# Side-chain substitutions in a nanobody modelled against a RusA family endonuclease

The target is a bacterial crossover junction endodeoxyribonuclease of the RusA family, and the binder is a 116-residue nanobody.

Target sequence: MIEFTIPGEPTGKARPVVTKTGAFTPKKTVLYENLVKTVYSGEILDGFLEANIKAYYAIPKSKPKNKKELMKQGVIRPDKKPDCDNVAKIILDALNGIAYADDKQVVRLTVEKWYSDKPRVEVVLSSVLGRCVFNDH

Starting binder sequence: QVQLQESGGGLVQAGGSLRLSCVASGRTSNLNFFVWFRQAPGKERKFVAAIFDDATYYAESVKGRFTISRDNAKNTVHLQMNSLKPEDTAVYYCHSIDSGTNEQYWGKGTQVTVSS

This is the structural model for those sequences.
């Protein structure tokens, strides 16, 4: 089990910008992907993996105090972008060659969106050990 | 092989300014991402600021006070630190990742001390 935290508000995988000279990934997406690589300090994991991602969005400053408190408590959840799938994609793509050889090794994925005073993304990677032994024939 | 060397640390009074530099040497052609981290005694290393090309990102605690930049030759990254507070006292580390190999490089750090 490896736990790590990516600082800052959740970022999602942007679609490449397609031009006549090619497709380009936006600079902010590349910046975030490299930040994910930097905060991961574990070994390369073999076999089947489970990933649990908790994305903590900034509480909007413009909201009434009672709504802000409900957001802190998890009663009001984020209904804004980036979406769960885009949050997962940028993180899992960034960890190719870092946490694992290929993100197809991730066989279970959970993504949750929360509000917090401390915007961040918390990630837990766990091995699914029994199934790896089964597949070594 | 890449080496990162920080400089520009020192002792400064609260409200003062310092400018840190990180010079990259060796095979630097694939170094387009740089990060400043800081570590206070007995604390974990904390993110300060990152730059990729001209895109920047800052920790909330330094936003509006610190500016990360990269020079025209792209071998030197700077951290302009204004309105310094005692809480900014730490060893500041430069970090980069080679985009081709994913190898990570750390500088040895430079001490910043902010007295009240």

Numbering is sequential along each chain and follows no antibody scheme. The site centres on a helical stretch of the target from Lys27 to Thr38, with Pro7 contributed by a strand and Gly8 and Ile98 by loops. The binder's CDR2 covers the Lys27 end, CDR1 meets Asn34, and CDR3 lies against Lys37 and Thr38. Two binder framework residues, Phe37 and Phe47, also make contact.

All structures and outcomes here are computed, and none comes from a laboratory measurement. Each step modifies the best design so far and is compared with it.

## Step 1: Ala50Glu + Phe52Leu + Tyr57Arg

In the binder's CDR2, Ala50 grazes target Leu31, Phe52 rests on Lys27, Val30 and Leu31, and Tyr57 covers Gly8, Leu31 and Leu35. Following these substitutions, the complex shows severely impaired predicted binding. No reliable pose emerges. Two new charges beside a hydrophobic patch may be costly, although their effect cannot be separated from the loss of the ring at 52.

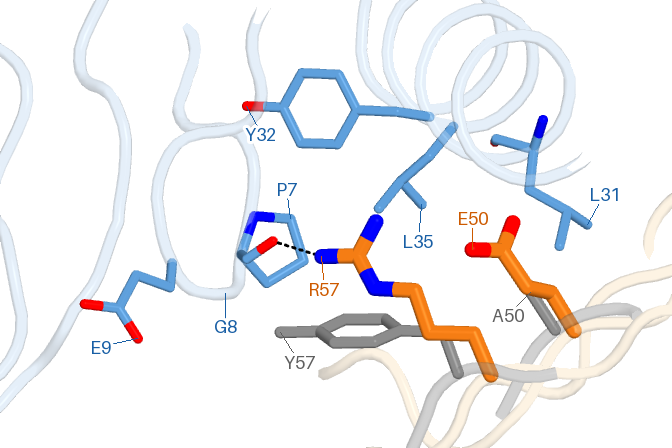
Tyr57Arg and Ala50Glu near target Pro7, Leu31 and Leu35, with old side chains gray, new ones orange and target residues blue. These views use one predicted model apiece and draw its polar contacts as dashes; the text goes by what most predictions agree on, which may be fewer bonds.

## Step 2: Phe33Tyr + Asn102Thr

Binder Phe33, in CDR1, contacts target Asn34, while Asn102, in CDR3, hydrogen-bonds to Lys37 and touches Ile98. In this variant, predicted recognition is far poorer than in the starting design. The binder cannot be placed with confidence. The added hydroxyl might crowd the helix, or the shorter threonine might miss Lys37.

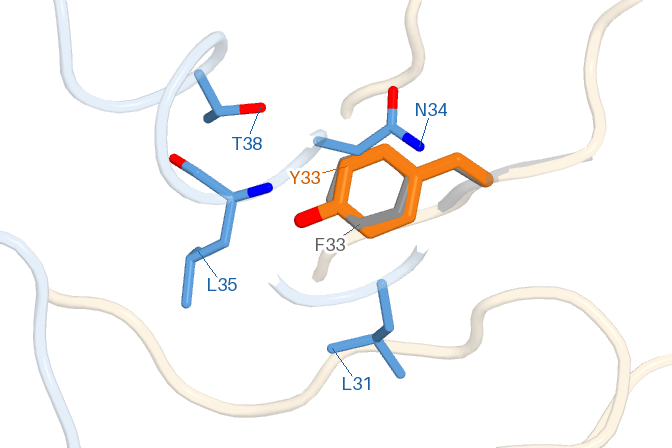
Phe33Tyr, overlaid on the earlier pose, beside target Leu31, Asn34 and Leu35.

## Step 3: Phe52Leu + Ala55Glu

Binder Phe52 and Ala55 both lie against target Lys27, with the ring also reaching Val30 and Leu31. With both replaced, the binder is expected to bind much more weakly. Its placement is again uncertain. Glutamate could in principle pair with the lysine, but any such benefit seems insufficient when position 52 also loses its broad aromatic face.

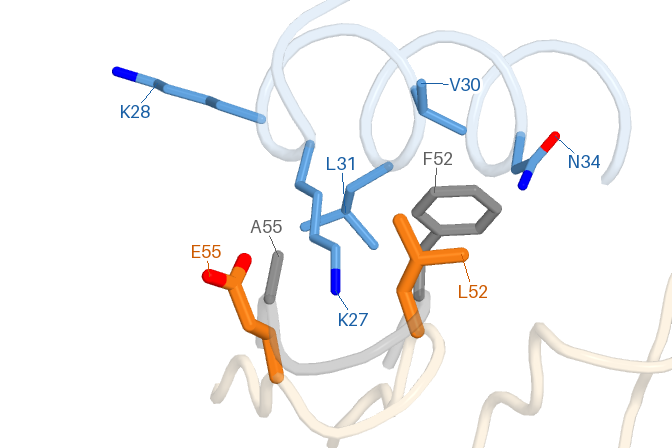
Phe52Leu and Ala55Glu near target Lys27, Val30 and Leu31.

## Step 4: Gln104His

Binder Gln104, in CDR3, hydrogen-bonds to the backbone of target Lys37. Histidine here yields a predicted binder roughly equivalent to the starting design. The imidazole settles against Thr38, and binder Ala50 gains contact with Leu31, so new packing may offset the lost bond. The starting design is retained.

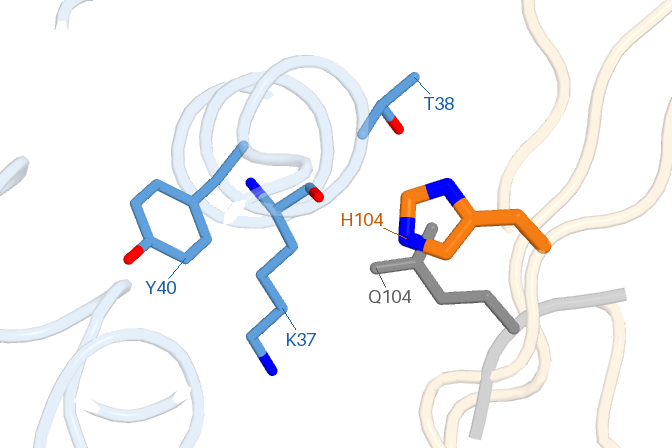
Gln104His beside target Lys37, Thr38 and Tyr40.

## Step 5: Phe33Leu + Thr56Leu

Binder Phe33 sits on target Asn34, whereas Thr56, in CDR2, only brushes Leu31. Modelling suggests that two leucines here greatly hinder recognition. No dependable pose is found. Since Thr56 contributes little contact, shortening residue 33 is the likelier cause, though an effect on the shape of CDR2 remains possible.

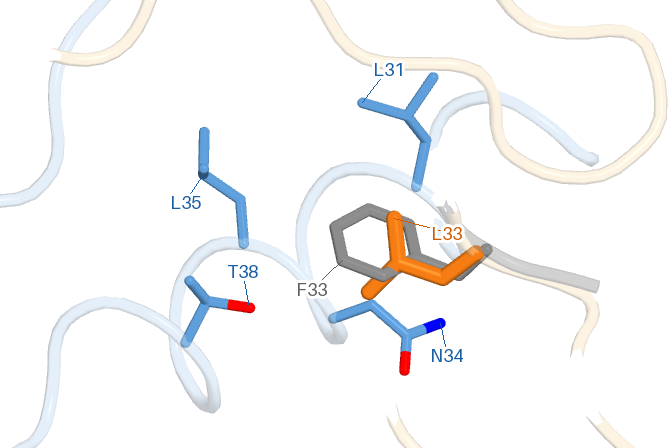
Phe33Leu, superimposed on the earlier pose, near target Leu31, Asn34 and Leu35.

## Step 6: Phe33Leu + Asp53Asn + Asn102Ile

This step alters each binder loop: Phe33 touches target Asn34, Asp53 forms a salt bridge with Lys27, and Asn102 contacts Lys37 and Ile98. Following the substitutions, predicted binding falls sharply. The complex has no well-defined arrangement. Asparagine lacks the charge for a salt bridge and the isoleucine side chain cannot hydrogen-bond, so several losses may compound.

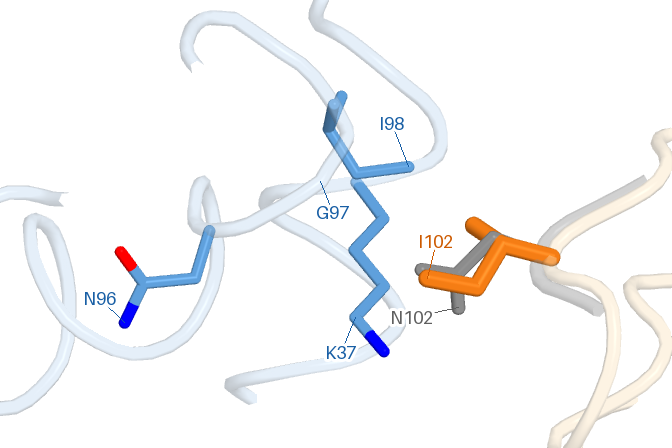
Asn102Ile, laid onto the earlier pose, near target Lys37 and Ile98.

## Step 7: Phe33Tyr + Ala50Ser + Phe52Leu

Binder Phe33 meets target Asn34, Ala50 lies at the edge of Leu31, and Phe52 spans Lys27, Val30 and Leu31. In the triple variant, computed recognition is much poorer than in the starting design. No credible pose results. Tyr33 and Leu52 have each appeared in earlier losses, but neither has been tested alone.

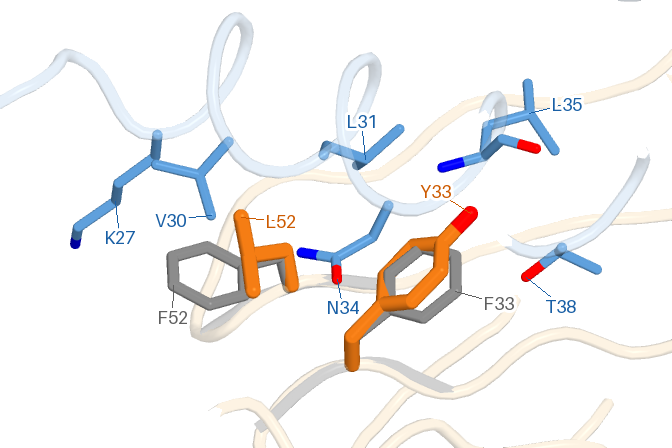
Phe52Leu and Phe33Tyr, overlaid on the earlier pose, along the target helix from Lys27 to Thr38.

## Step 8: Phe52Tyr + Gln104His

Binder Phe52 covers target Lys27, Val30 and Leu31, and Gln104 bonds to the Lys37 backbone. With tyrosine and histidine in their places, the binder is predicted to bind better. Tyr52 keeps the same partners, and His104 rests on Thr38. Because Gln104His alone was about neutral, the gain probably comes from Tyr52 or from the pairing, although the contacts reveal no role for the hydroxyl. Both substitutions are carried forward.

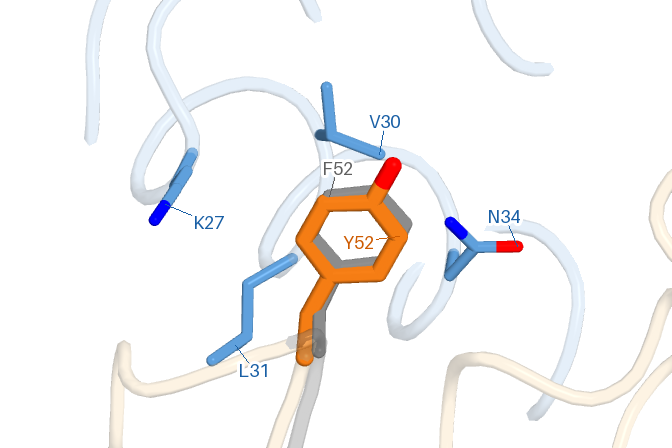
Phe52Tyr against target Lys27, Val30, Leu31 and Asn34.

## Step 9: Phe33Trp + Tyr52Asn + Tyr57His

In the best design so far, binder Phe33 contacts target Leu31, Asn34 and Leu35, and Tyr52 covers Lys27, Val30 and Leu31. Tyr57 lies over Gly8, Leu31 and Leu35 and hydrogen-bonds to the Pro7 and Glu9 backbone. Replacing all three yields a far looser predicted binder.

The pose shifts, bringing binder Phe37 from Thr38 to Val39 and Ser41. Trp33 bonds to the Leu31 backbone and contacts Asn34, Leu35 and Thr38, but Asn52 only skims Leu31 and His57 rests on Pro7 alone. A bulkier CDR1 and reduced CDR2 packing may together displace the binder.

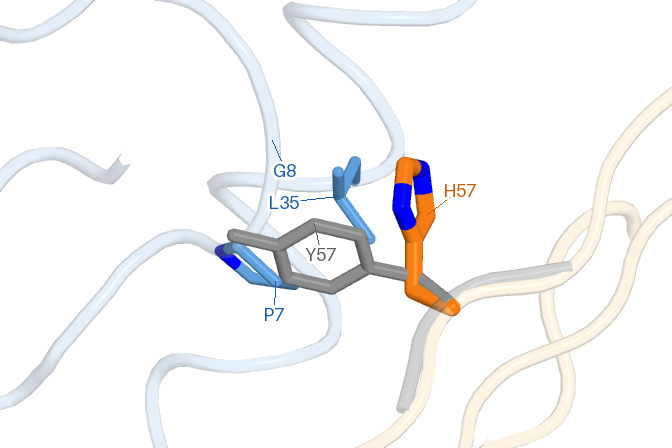
Tyr57His near target Pro7, Gly8 and Leu35, with the old binder laid onto the new pose.

## Step 10: Asp54Tyr + Ala55Ile + His95Phe

Binder Asp54 forms a salt bridge with target Lys27, Ala55 touches the same lysine, and His95, in CDR3, hydrogen-bonds to Thr38. The model suggests that these substitutions strongly hinder recognition. Tyr54 lies on Lys27, Ile55 reaches Lys27, Lys28 and Leu31, and Phe95 stays against Thr38. The added nonpolar contact apparently cannot replace the two polar interactions.

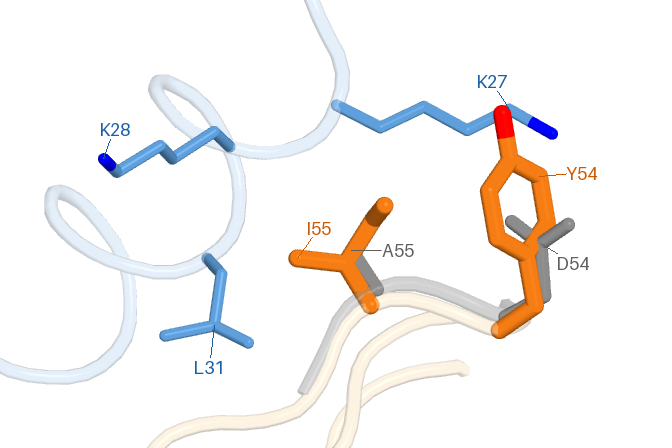
Ala55Ile and Asp54Tyr beside target Lys27, Lys28 and Leu31.

## Step 11: Phe33Ser

Binder Phe33 bridges target Leu31, Asn34 and Leu35. Following its replacement by serine, the complex shows greatly impaired predicted binding. This single change is enough to leave the pose unresolved. Serine is probably too short to reach the helix, leaving a gap at the centre of the interface.

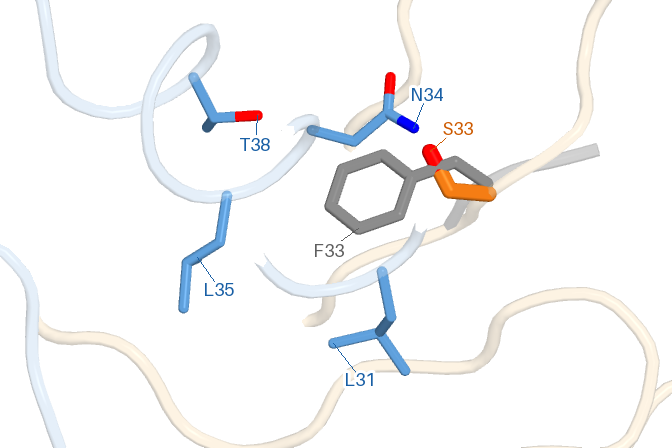
Phe33Ser, superimposed on the earlier pose, facing target Leu31, Asn34 and Leu35.

## Step 12: Phe33Ser + Asp54His + Ile97Ser

Binder Phe33 occupies the middle of the site, Asp54 pairs with target Lys27, and Ile97, in CDR3, leans on Lys37 and Thr38. In this variant, predicted recognition is far below that of the best design so far. No trustworthy pose appears. Ser33 alone has the same effect, so the result says little about the other two substitutions.

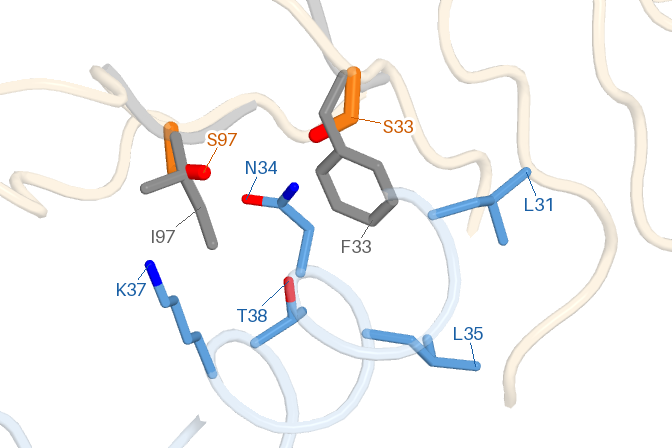
Phe33Ser and Ile97Ser, overlaid on the earlier pose, near target Leu31, Asn34, Lys37 and Thr38.

## Step 13: Phe33Asn + Asp53Ser + Tyr57Asp

Binder Phe33 and Tyr57 share target Leu31 and Leu35, while Asp53 pairs with Lys27. With short polar residues at all three positions, the binder is expected to bind much worse. Its position cannot be established. Plausibly, the changes uncover both leucines while also removing a salt bridge.

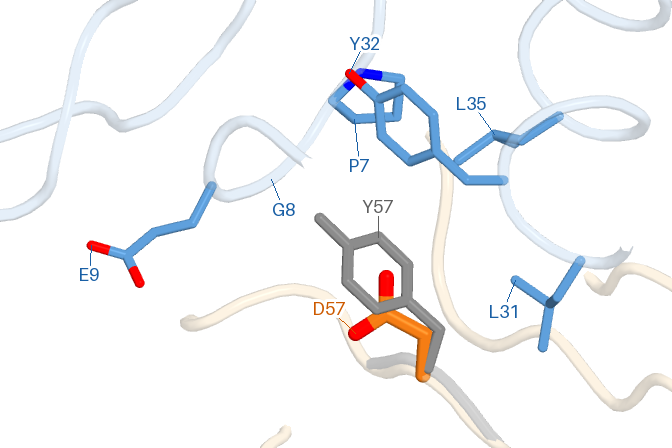
Tyr57Asp, laid onto the earlier pose, near target Pro7, Glu9, Leu31 and Leu35.

## Step 14: Tyr57Met

Binder Tyr57 contacts target Gly8, Leu31 and Leu35 and bonds to the backbone of Pro7 and Glu9. Methionine at this position yields a tighter predicted binder. Met57 gives up the hydrogen bonds and nestles against Leu31 and Tyr32. A flexible nonpolar chain may fit this surface better than a rigid ring. The substitution is carried forward.

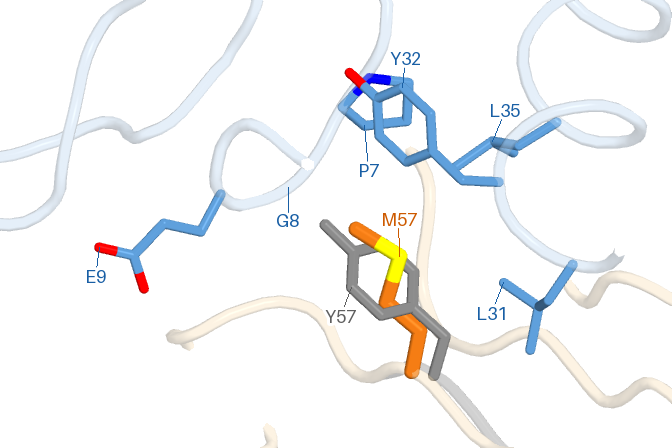
Tyr57Met among target Pro7, Glu9, Leu31, Tyr32 and Leu35.

## Step 15: Tyr52Ile + Asp54Asn + Ile97His

Binder Tyr52 spans target Lys27, Val30 and Leu31, Asp54 pairs with Lys27, and Ile97 touches Lys37 and Thr38. Modelling indicates that this combination severely hinders recognition. Ile52 retains only Leu31, Asn54 has no lasting contact, and His97 instead hydrogen-bonds to Asn34. Binder Met57 also loses Tyr32, and a salt bridge from binder Glu60 to target Lys61 disappears. A weakened hold on Lys27 is one likely contributor.

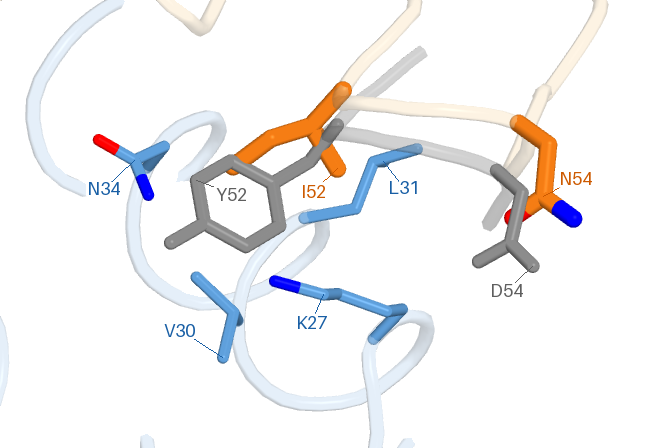
Tyr52Ile and Asp54Asn near target Lys27, Val30 and Leu31.

## Step 16: Tyr52Asp + Met57Glu + His104Gln

Binder Tyr52 covers target Lys27, Val30 and Leu31, Met57 meets Leu31 and Tyr32, and His104 contacts Thr38 and the Lys37 backbone. Following these substitutions, the complex shows impaired predicted binding, though less drastically than in the previous step.

Asp52 touches Leu31 and bonds to Asn34, Glu57 forms a salt bridge with Lys28 while contacting Leu31 and Leu35, and Gln104 makes only marginal contact. Binder Phe33 and Ala50 both lose Leu31, and the Glu60 salt bridge breaks. The new polar interactions may only partly repay the lost packing.

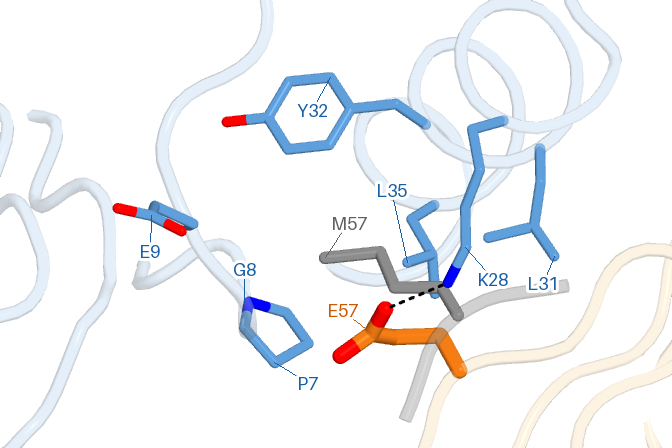
Met57Glu near target Lys28, Leu31, Tyr32 and Leu35.

## Step 17: Phe33Leu

Binder Phe33, which contacts target Leu31, Asn34 and Leu35, is now replaced by leucine alone. In this variant, computed recognition is far poorer than in the best design so far. Leu33 touches only Asn34, and binder Ala50, Met57 and Glu60 lose Leu31, Tyr32 and Lys61 respectively. Hydrophobicity therefore seems insufficient without the reach or shape to meet Leu31.

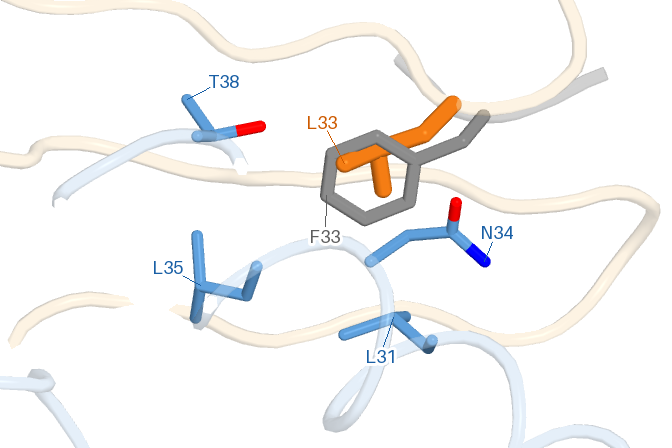
Phe33Leu facing target Leu31, Asn34, Leu35 and Thr38.

## Step 18: Phe33Gln + Ile97Leu + Gly100Tyr

Binder Phe33 lies on target Leu31, Asn34 and Leu35, Ile97 touches Lys37 and Thr38, and Gly100, in CDR3, has no persistent contact. With these substitutions in place, the binder is predicted to bind better.

Gln33 contacts Leu31 and Asn34 and hydrogen-bonds to the Leu31 backbone. Leu97 rests on Lys37, and Tyr100 makes no steady contact. Glutamine may supply the reach that serine and leucine lack, but none of the three changes is isolated, so the credit remains shared. All are kept.

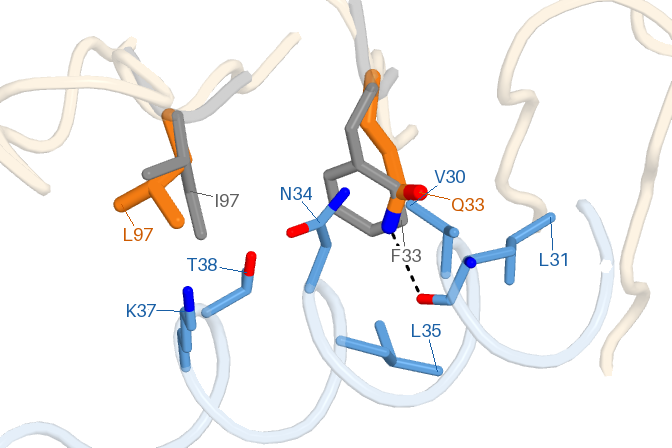
Phe33Gln and Ile97Leu along target Leu31, Asn34, Lys37 and Thr38.

## The resulting design

The best design overall carries Phe33Gln + Phe52Tyr + Tyr57Met + Ile97Leu + Gly100Tyr + Gln104His. Its interface is modelled with confidence, and its predicted binding is far better than that of the starting design.

Final binder sequence: QVQLQESGGGLVQAGGSLRLSCVASGRTSNLNQFVWFRQAPGKERKFVAAIYDDATMYAESVKGRFTISRDNAKNTVHLQMNSLKPEDTAVYYCHSLDSYTNEHYWGKGTQVTVSS

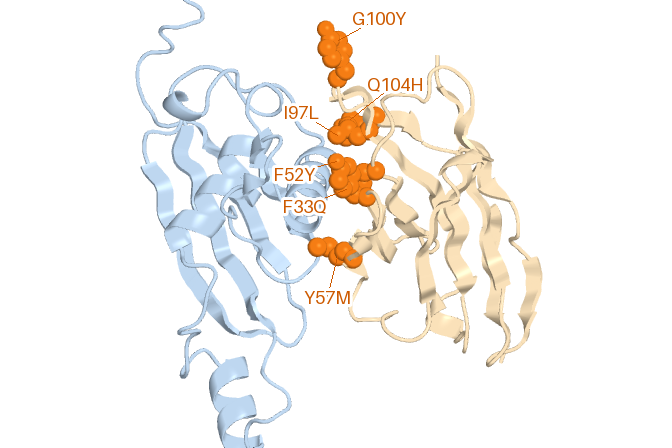
The whole final complex, with the target pale blue, the binder pale orange and side chains that differ from the start as orange spheres.

## What the target asks of a binder

The predictions favor close coverage of the target helix around Leu31. Binder position 33 appears to need a side chain that reaches this leucine, as phenylalanine and, in the final combination, glutamine do. Serine and leucine are each strongly disfavored, while tyrosine, tryptophan and asparagine appear only in losing combinations.

In CDR2, the predictions favor an aromatic ring at 52, preferably tyrosine, across target Lys27, Val30 and Leu31. Methionine suits 57, where it finally contacts Leu31 and Leu35. Binder Asp53 and Asp54 provide salt bridges to Lys27. Every variant that removes either charge, removes the ring at 52 or charges position 57 fares worse, so these changes are best avoided, although each was tested only alongside others.

Elsewhere, binder Phe47 covers target Pro7 and Leu35, while Phe37, His95 and His104 surround Thr38. An aliphatic residue at 97 lies along Lys37, and glutamine and histidine serve about equally at 104 in the starting design. Overall, the predictions favor well-fitted packing on the helix with acidic partners for Lys27, rather than extra bulk or charge gained at their expense.